The starting design is a nanobody, a single antibody variable domain, modelled against an ABM domain-containing protein. Every structure and outcome described here is computed, and none has been measured.

Target: MYARITHVKMTDVKAAVERINENKHLMTEMTGWISSRIVQVSDDEAMGIGFFQTKEDYEASEEQFGKIMGVMKDFMAGPPDVKSGNVLFHHEA

Starting nanobody: EVQLVESGGGLVQAGGSLRLSCAASGSIFDSPLMGWYRQAPGKQRVVVASIGEDGKTHYSNSVKGRFTISRDNAKNTVYLQMNSLKPEDTAVYYCWLIDGDWKVYWGQGTQVTVSS

The predicted pose of the binder on its target:
Amino acid sequence: MYARITHVKMTDVKAAVERINENKHLMTEMTGWISSRIVQVSDDEAMGIGFFQTKEDYEASEEQFGKIMGVMKDFMAGPPDVKSGNVLFHHEA
Amino acid sequence: EVQLVESGGGLVQAGGSLRLSCAASGSIFDSPLMGWYRQAPGKQRVVVASIGEDGKTHYSNSVKGRFTISRDNAKNTVYLQMNSLKPEDTAVYYCWLIDGDWKVYWGQGTQVTVSS
Repeated sequence: MYARITHVKMTDVKAAVERINENKHLMTEMTGWISSRIVQVSDDEAMGIGFFQTKEDYEASEEQFGKIMGVMKDFMAGPPDVKSGNVLFHHEA
Repeated sequence: EVQLVESGGGLVQAGGSLRLSCAASGSIFDSPLMGWYRQAPGKQRVVVASIGEDGKTHYSNSVKGRFTISRDNAKNTVYLQMNSLKPEDTAVYYCWLIDGDWKVYWGQGTQVTVSS
């Protein structure tokens, strides 16, 4: 399991999430995509976490992910900080 | 490919003003968002200001009311007017551009030094 972590300053976090909800079909087009979470970490900051079956699936999805991020561009206050890596611990309730 | 060139940095006394410019050249895809980050010595780059092609602006709280961002769409150039400068504004100022295809570009930076 592989994850992408995106920290972004936004002009309107809730409006950006509404825009994503209107376009979430773009996520289902990514092979190996499992789930995504978007967390508001302050009034003007969002942190997105996306999960993929494999690193290879994540890499293959980068072009489509660019289109998804482009949906939110109008709400960005600056370039996002993007990190990715292997999920080393997964435990569900 | 897009290139960004900053200019207008320098040394200024506290309370003074500077105007930064950043010219974008190359193949811009569509409707770029442009702006400024700054990096103080020993710290991470942080947001200063942004401006959309429609003229909508955003400022960090630390510069709001003192800095003004503007753009000339015909020249693909963004400006940062910095008034009432403080020693804590001392940093390398980086121009950035987010294109419509989600590509991000950075300038090389221009030094701003505010003496007390």

Numbering runs sequentially along each chain, without an antibody scheme. The nanobody sits over a target loop running from M76 to P80. Its framework residues Y37 and W106 and CDR3 residues W96, I98 and V104 gather around target P79, while L33 of CDR1 meets target M76, and S50 and H58 of CDR2 meet target A77. At the edges, binder S31 and W102 reach the adjoining helix, and V47 touches target K9 on a strand.

The first replacement is H58Y, at a CDR2 histidine lying against target T11 and A77. Next to the starting design, the variant is predicted to bind better. Tyrosine keeps both contacts and adds a hydrogen bond to target D44, probably because its hydroxyl reaches farther than the histidine ring. The variant becomes the parent sequence, the best so far and the base for further edits.

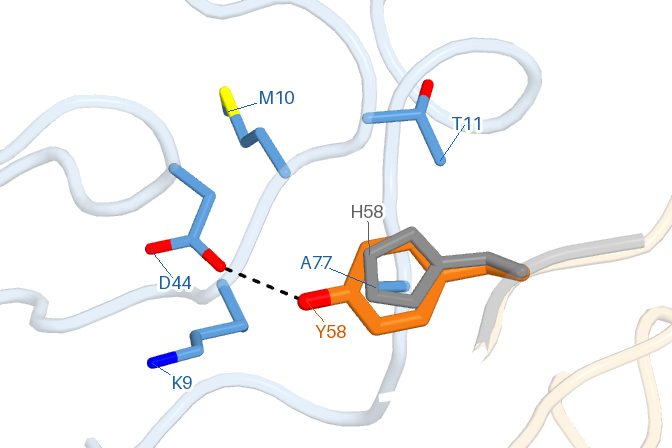
H58Y near target T11, D44 and A77, with the old side chain gray, the new one orange and target residues blue. Only one of the repeated predictions is pictured each time, with dashes for its possible hydrogen bonds; only those that persist from model to model count as bonds in the text.

W102V/V104M alters CDR3, where W102 spreads across target G66, M69, G70, K73, M76 and P80, and V104 touches target P79. The computed stability of the complex is about unchanged, so the parent stays. V102 retains only target M69, M76 and P80, while M104 extends to P80 as well as P79. The longer methionine may offset the smaller footprint of valine.

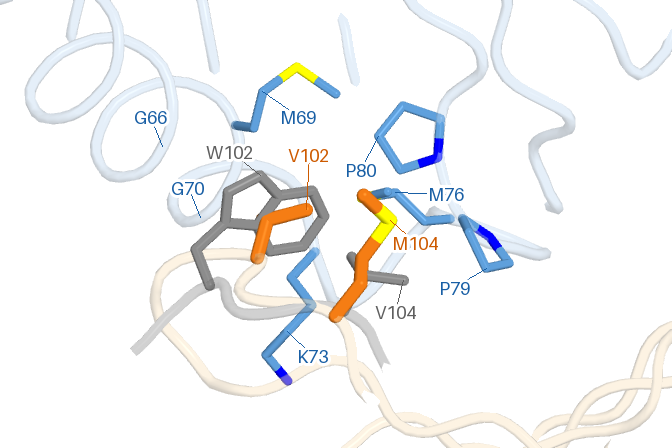
W102V/V104M with target M69, M76, P79 and P80.

P32I/V104T replaces a CDR1 proline with no lasting target contact, along with the valine on target P79. The variant is expected to bind more tightly and becomes the parent. I32 lies against target K73, and T104 stays on P79. Binder E53 gains a salt bridge to K73 and L33 spreads onto target A77 and G78, although the hydrogen bonds from binder S31 and Y37 disappear. Removing proline may let CDR1 settle differently, but neither replacement is tested alone.

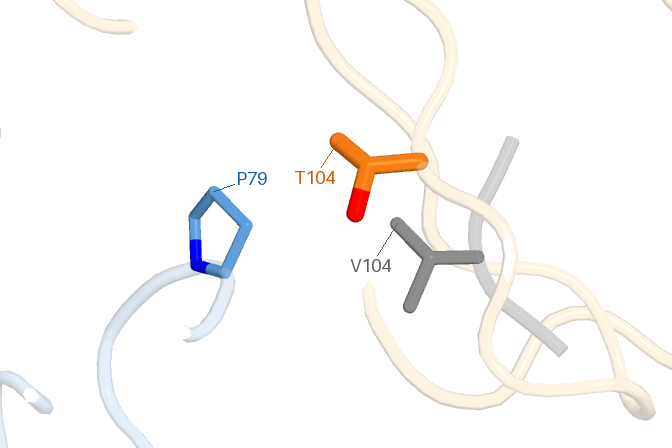
V104T beside target P79.

In I98W/W102F, the outgoing isoleucine touches target P79, and the outgoing tryptophan covers the helix and hydrogen-bonds to the backbone of target G66. Modelling suggests poorer binding, and the parent is kept. W98 spreads over target M69, M76, P79 and P80, while F102 shifts to target E62 and E63. The bulk at 98 may displace its neighbor, and phenylalanine has no ring NH to donate a hydrogen bond.

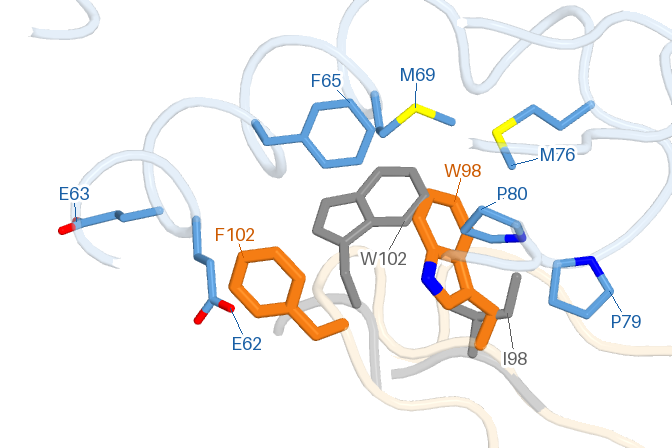
I98W/W102F with target E62, E63, M69, M76, P79 and P80.

D101K reverses the charge of a CDR3 residue that makes no persistent target contact. The variant is predicted to keep roughly the parent's affinity and is not adopted. Lysine finds no partner either, which probably explains the indifference.

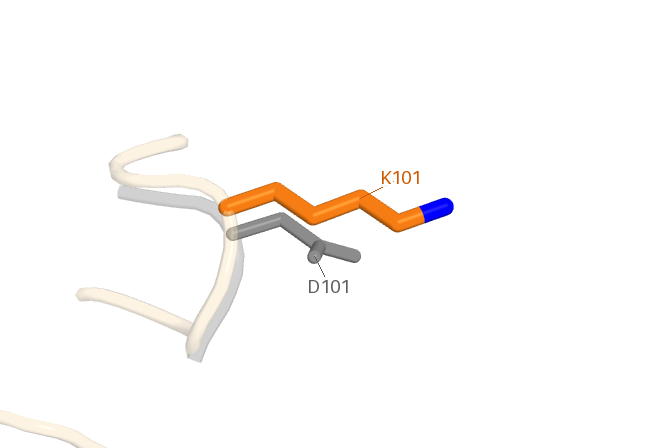
D101K, with no target residue near enough to draw.

I32L/I98Q changes the isoleucines touching target K73 and P79, respectively. Compared with the parent, the variant binds far worse in the prediction and is dropped. L32 loses hold of K73, while Q98 remains on P79. Lost packing and a polar amide in nonpolar surroundings could both contribute, and a new hydrogen bond from binder K56 to the backbone of target D74 does not compensate.

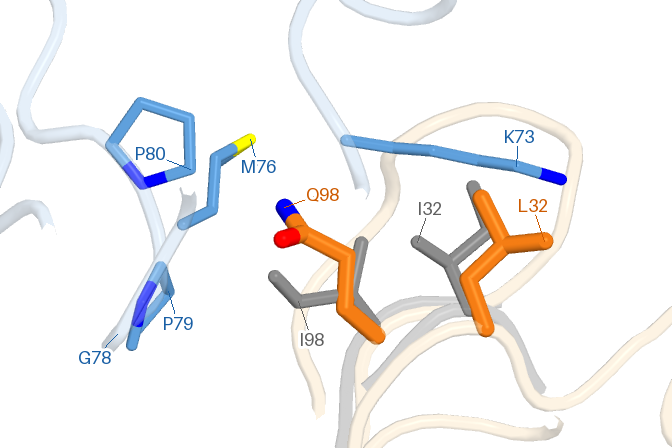
I32L/I98Q with target K73 and P79.

S50I/Y58L replaces the serine now hydrogen-bonded to the backbone of target A77 and the tyrosine that meets target T11, A77 and D44. The pair destabilizes the modelled complex and is set aside. Both new side chains touch A77, and L58 keeps T11, but the hydrogen bonds are gone and binder L33 slips off A77 and G78. This edge of the site seems to need polar groups as well as packing.

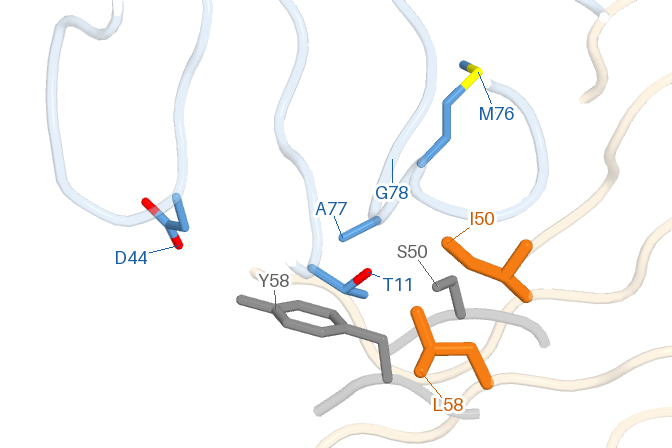
S50I/Y58L with target T11, D44 and A77.

W96M/I98W moves a tryptophan within CDR3, where W96 covers target G78 and P79, and I98 touches P79. The variant is expected to bind less tightly, so the parent stands. M96 keeps only P79. W98 reaches target K73, M76, P79 and P80, yet the binder loses the E53 salt bridge and the W102 hydrogen bond. A larger residue may gain contacts at its neighbors' expense.

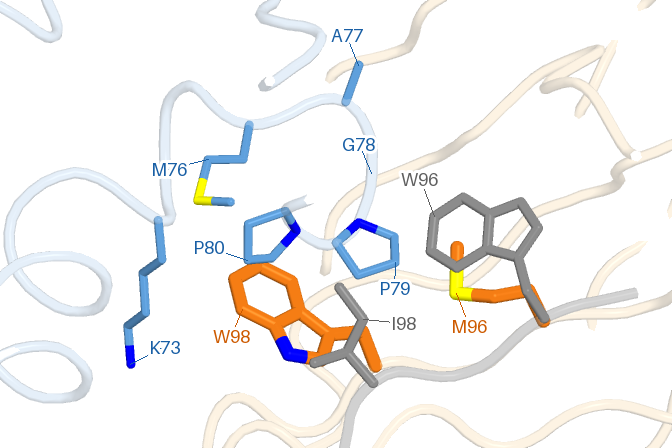
W96M/I98W with target K73, M76, G78, P79 and P80.

S50F/W102P alters the residues that hydrogen-bond to the target backbone at A77 and G66. The calculation points to much poorer binding, and the variant is discarded. No reliable bound arrangement emerges, so any reason is conjecture: phenylalanine may crowd the space serine fits, and proline may distort CDR3.

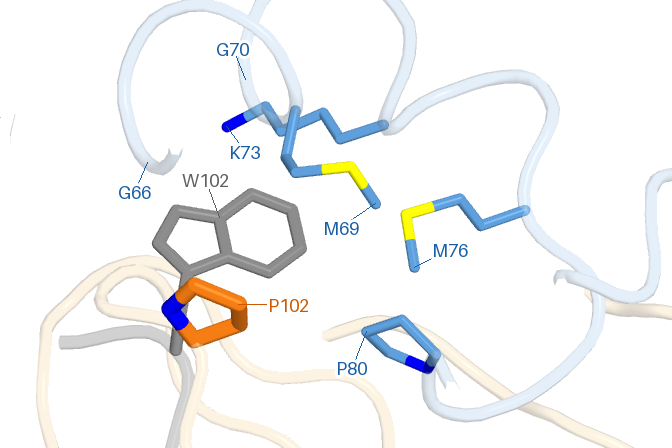
W102P laid onto the parent's pose, with target G66, M69, G70, K73 and M76.

I98P changes only the isoleucine against target P79. The variant is predicted to lose much of its affinity and is not kept. Its position on the target cannot be modelled with confidence. Proline restricts the backbone and removes an amide hydrogen, which may upset the shape of CDR3.

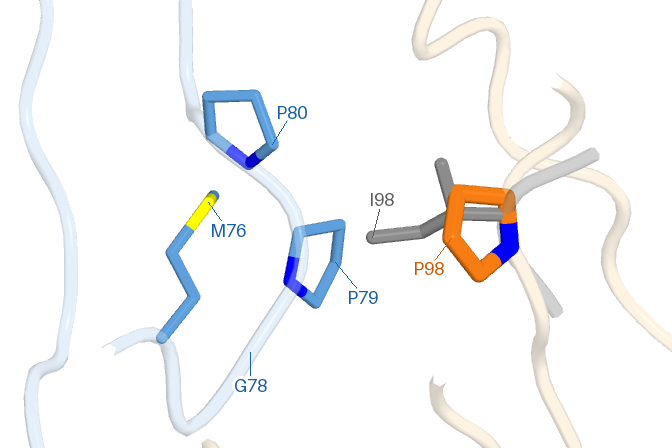
I98P with target M76, G78, P79 and P80.

L33F/E53Q replaces the leucine lying along target M76, A77 and G78 and the glutamate paired with target K73. Against the parent, computed binding is far worse, and the pair is abandoned. The model offers no dependable placement. An aromatic ring may be too large so close to the target loop, and neutral glutamine cannot form a salt bridge.

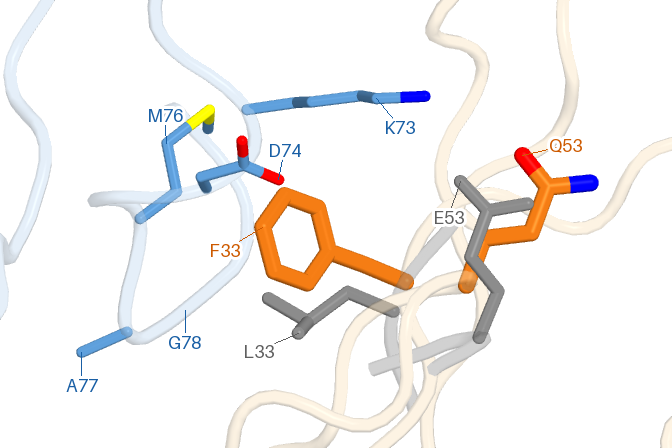
L33F/E53Q with target K73, M76, A77 and G78.

L33F/T104S combines the same leucine replacement with a change to the threonine on target P79. It greatly destabilizes the predicted complex, leaving the parent in place. Again the binding geometry is unresolved. Suspicion falls on F33, common to both variants, although it never appears alone.

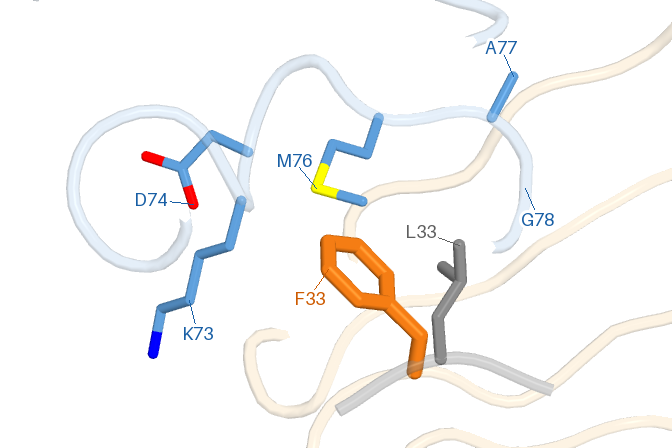
L33F with target M76, A77 and G78.

E53Y/T104I exchanges the partner of target K73 and the threonine against target P79. The variant is expected to bind less tightly and is passed over. I104 still touches P79, whereas Y53 makes no lasting contact. The missing salt bridge is the likelier cause, though a cost from isoleucine cannot be excluded.

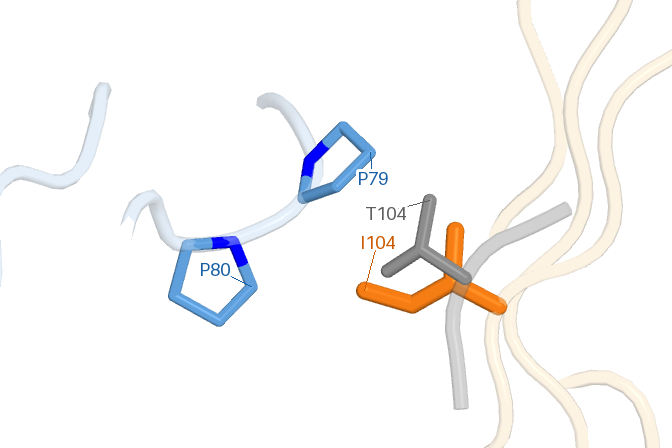
T104I with target P79 and P80.

W96L/W102I replaces both CDR3 tryptophans, one on target G78 and P79 and the other across the helix. Modelling suggests weaker binding, and the parent is retained. L96 only grazes P79, binder W106 loses that contact, and I102 holds just target M76 and P80. The smaller side chains probably leave too much surface uncovered, even though binder D54 no longer lies near the like charge of target D74.

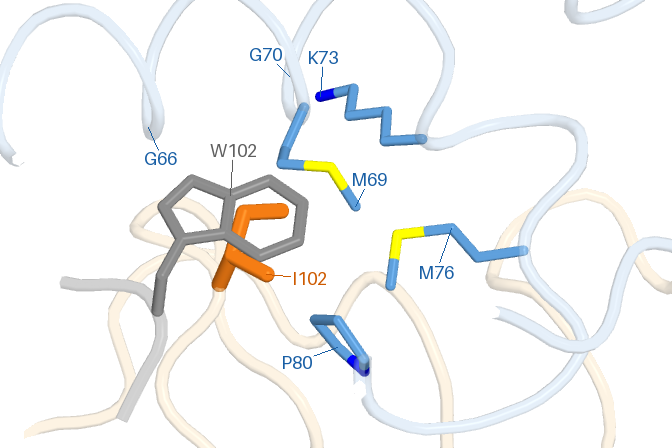
W96L/W102I, showing position 102 with target G66, M69, M76 and P80.

I98L/D101K changes the isoleucine on target P79 and the aspartate that lacks a target partner. The variant is predicted to gain affinity and becomes the parent. L98 rests on target P80 instead, and K101 remains out of contact. Since D101K alone made little difference, leucine is probably responsible, its different branching perhaps fitting the proline pair better.

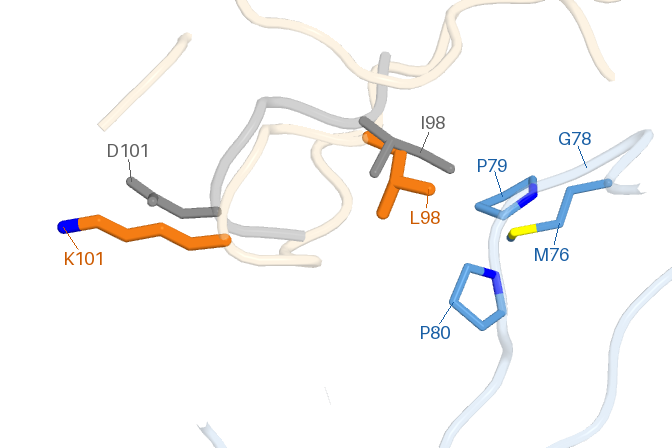
I98L/D101K with target P79 and P80.

Y58L/W96Y alters the tyrosine against target T11 and A77 and the tryptophan over target G78 and P79. Next to the new parent, the variant binds worse in the model and goes no further. L58 keeps only A77, and Y96 only P79. Both are smaller than the residues they replace, and the reduced coverage plausibly explains the result.

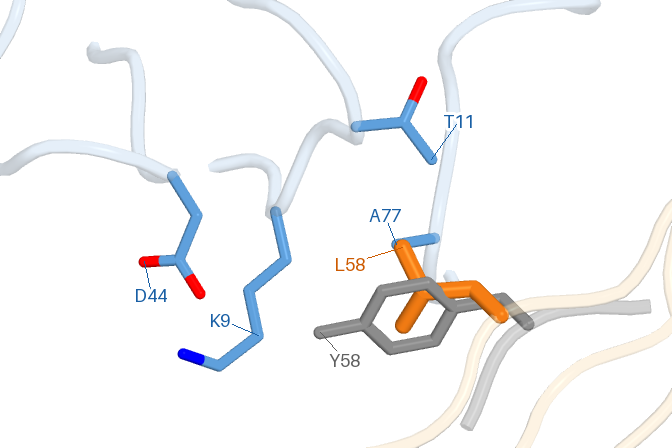
Y58L with target T11 and A77.

G52N/D54N changes two CDR2 residues, neither in regular contact with the target. The pair stabilizes the computed complex and is carried forward. Both asparagines just brush target D74, while binder W102 loses touch with target K73. These contacts explain little, but removing a negative charge near D74 may relieve repulsion.

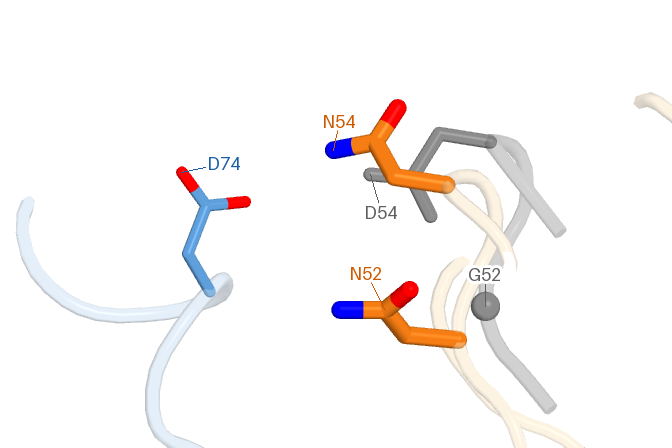
G52N/D54N beside target D74.

F29S replaces a CDR1 phenylalanine that has no sustained target contact. The variant is expected to bind about as tightly as the parent, which is kept. Serine also stays clear of the target, so this position seems to contribute little to recognition.

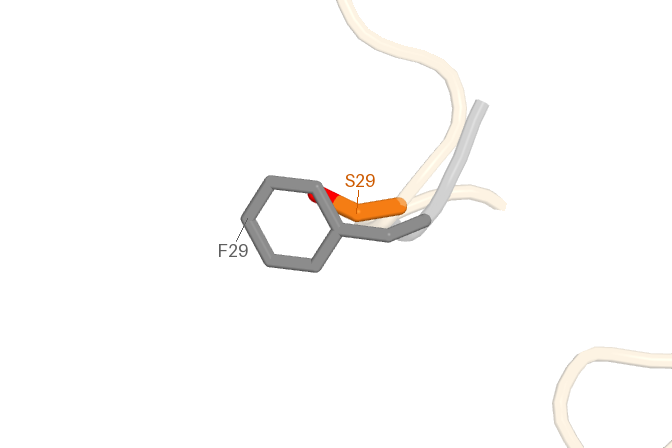
F29S, with no target residue close enough to show.

The best design overall carries P32I/G52N/D54N/H58Y/I98L/D101K/V104T. It is predicted to bind far better than the starting nanobody, with moderate confidence in the modelled interface.

Final nanobody: EVQLVESGGGLVQAGGSLRLSCAASGSIFDSILMGWYRQAPGKQRVVVASINENGKTYYSNSVKGRFTISRDNAKNTVYLQMNSLKPEDTAVYYCWLLDGKWKTYWGQGTQVTVSS

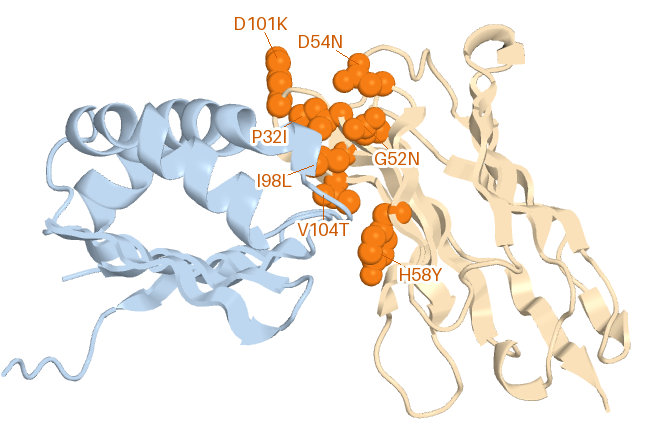
The final complex, with the target pale blue, the binder pale orange and side chains that differ from the start as orange spheres.

The predictions favor a binder that encloses the target loop from M76 to P80 with well-fitted, largely nonpolar side chains. Binder L33 lies along M76 to G78, the broad ring of W96 covers G78 and P79, and L98 meets P80, while Y37, T104 and W106 complete the surround of P79. Binder W102 covers the helix and bonds to the G66 backbone, although valine is tolerated there alongside M104.

Around this core, the predictions favor specific polar partners: a small hydroxyl at binder position 50 for the backbone of target A77, tyrosine at 58 for target T11 and D44, and glutamate at 53 for target K73, which I32 also touches. Neutral amides at 52 and 54 appear to suit the neighborhood of target D74.

The clearest replacement to avoid is proline at binder position 98. On the weaker evidence of paired replacements, the predictions also disfavor tryptophan or glutamine at 98, phenylalanine at 33, smaller residues at 96, large nonpolar residues at 50, leucine at 32 or 58, and loss of the charge at 53.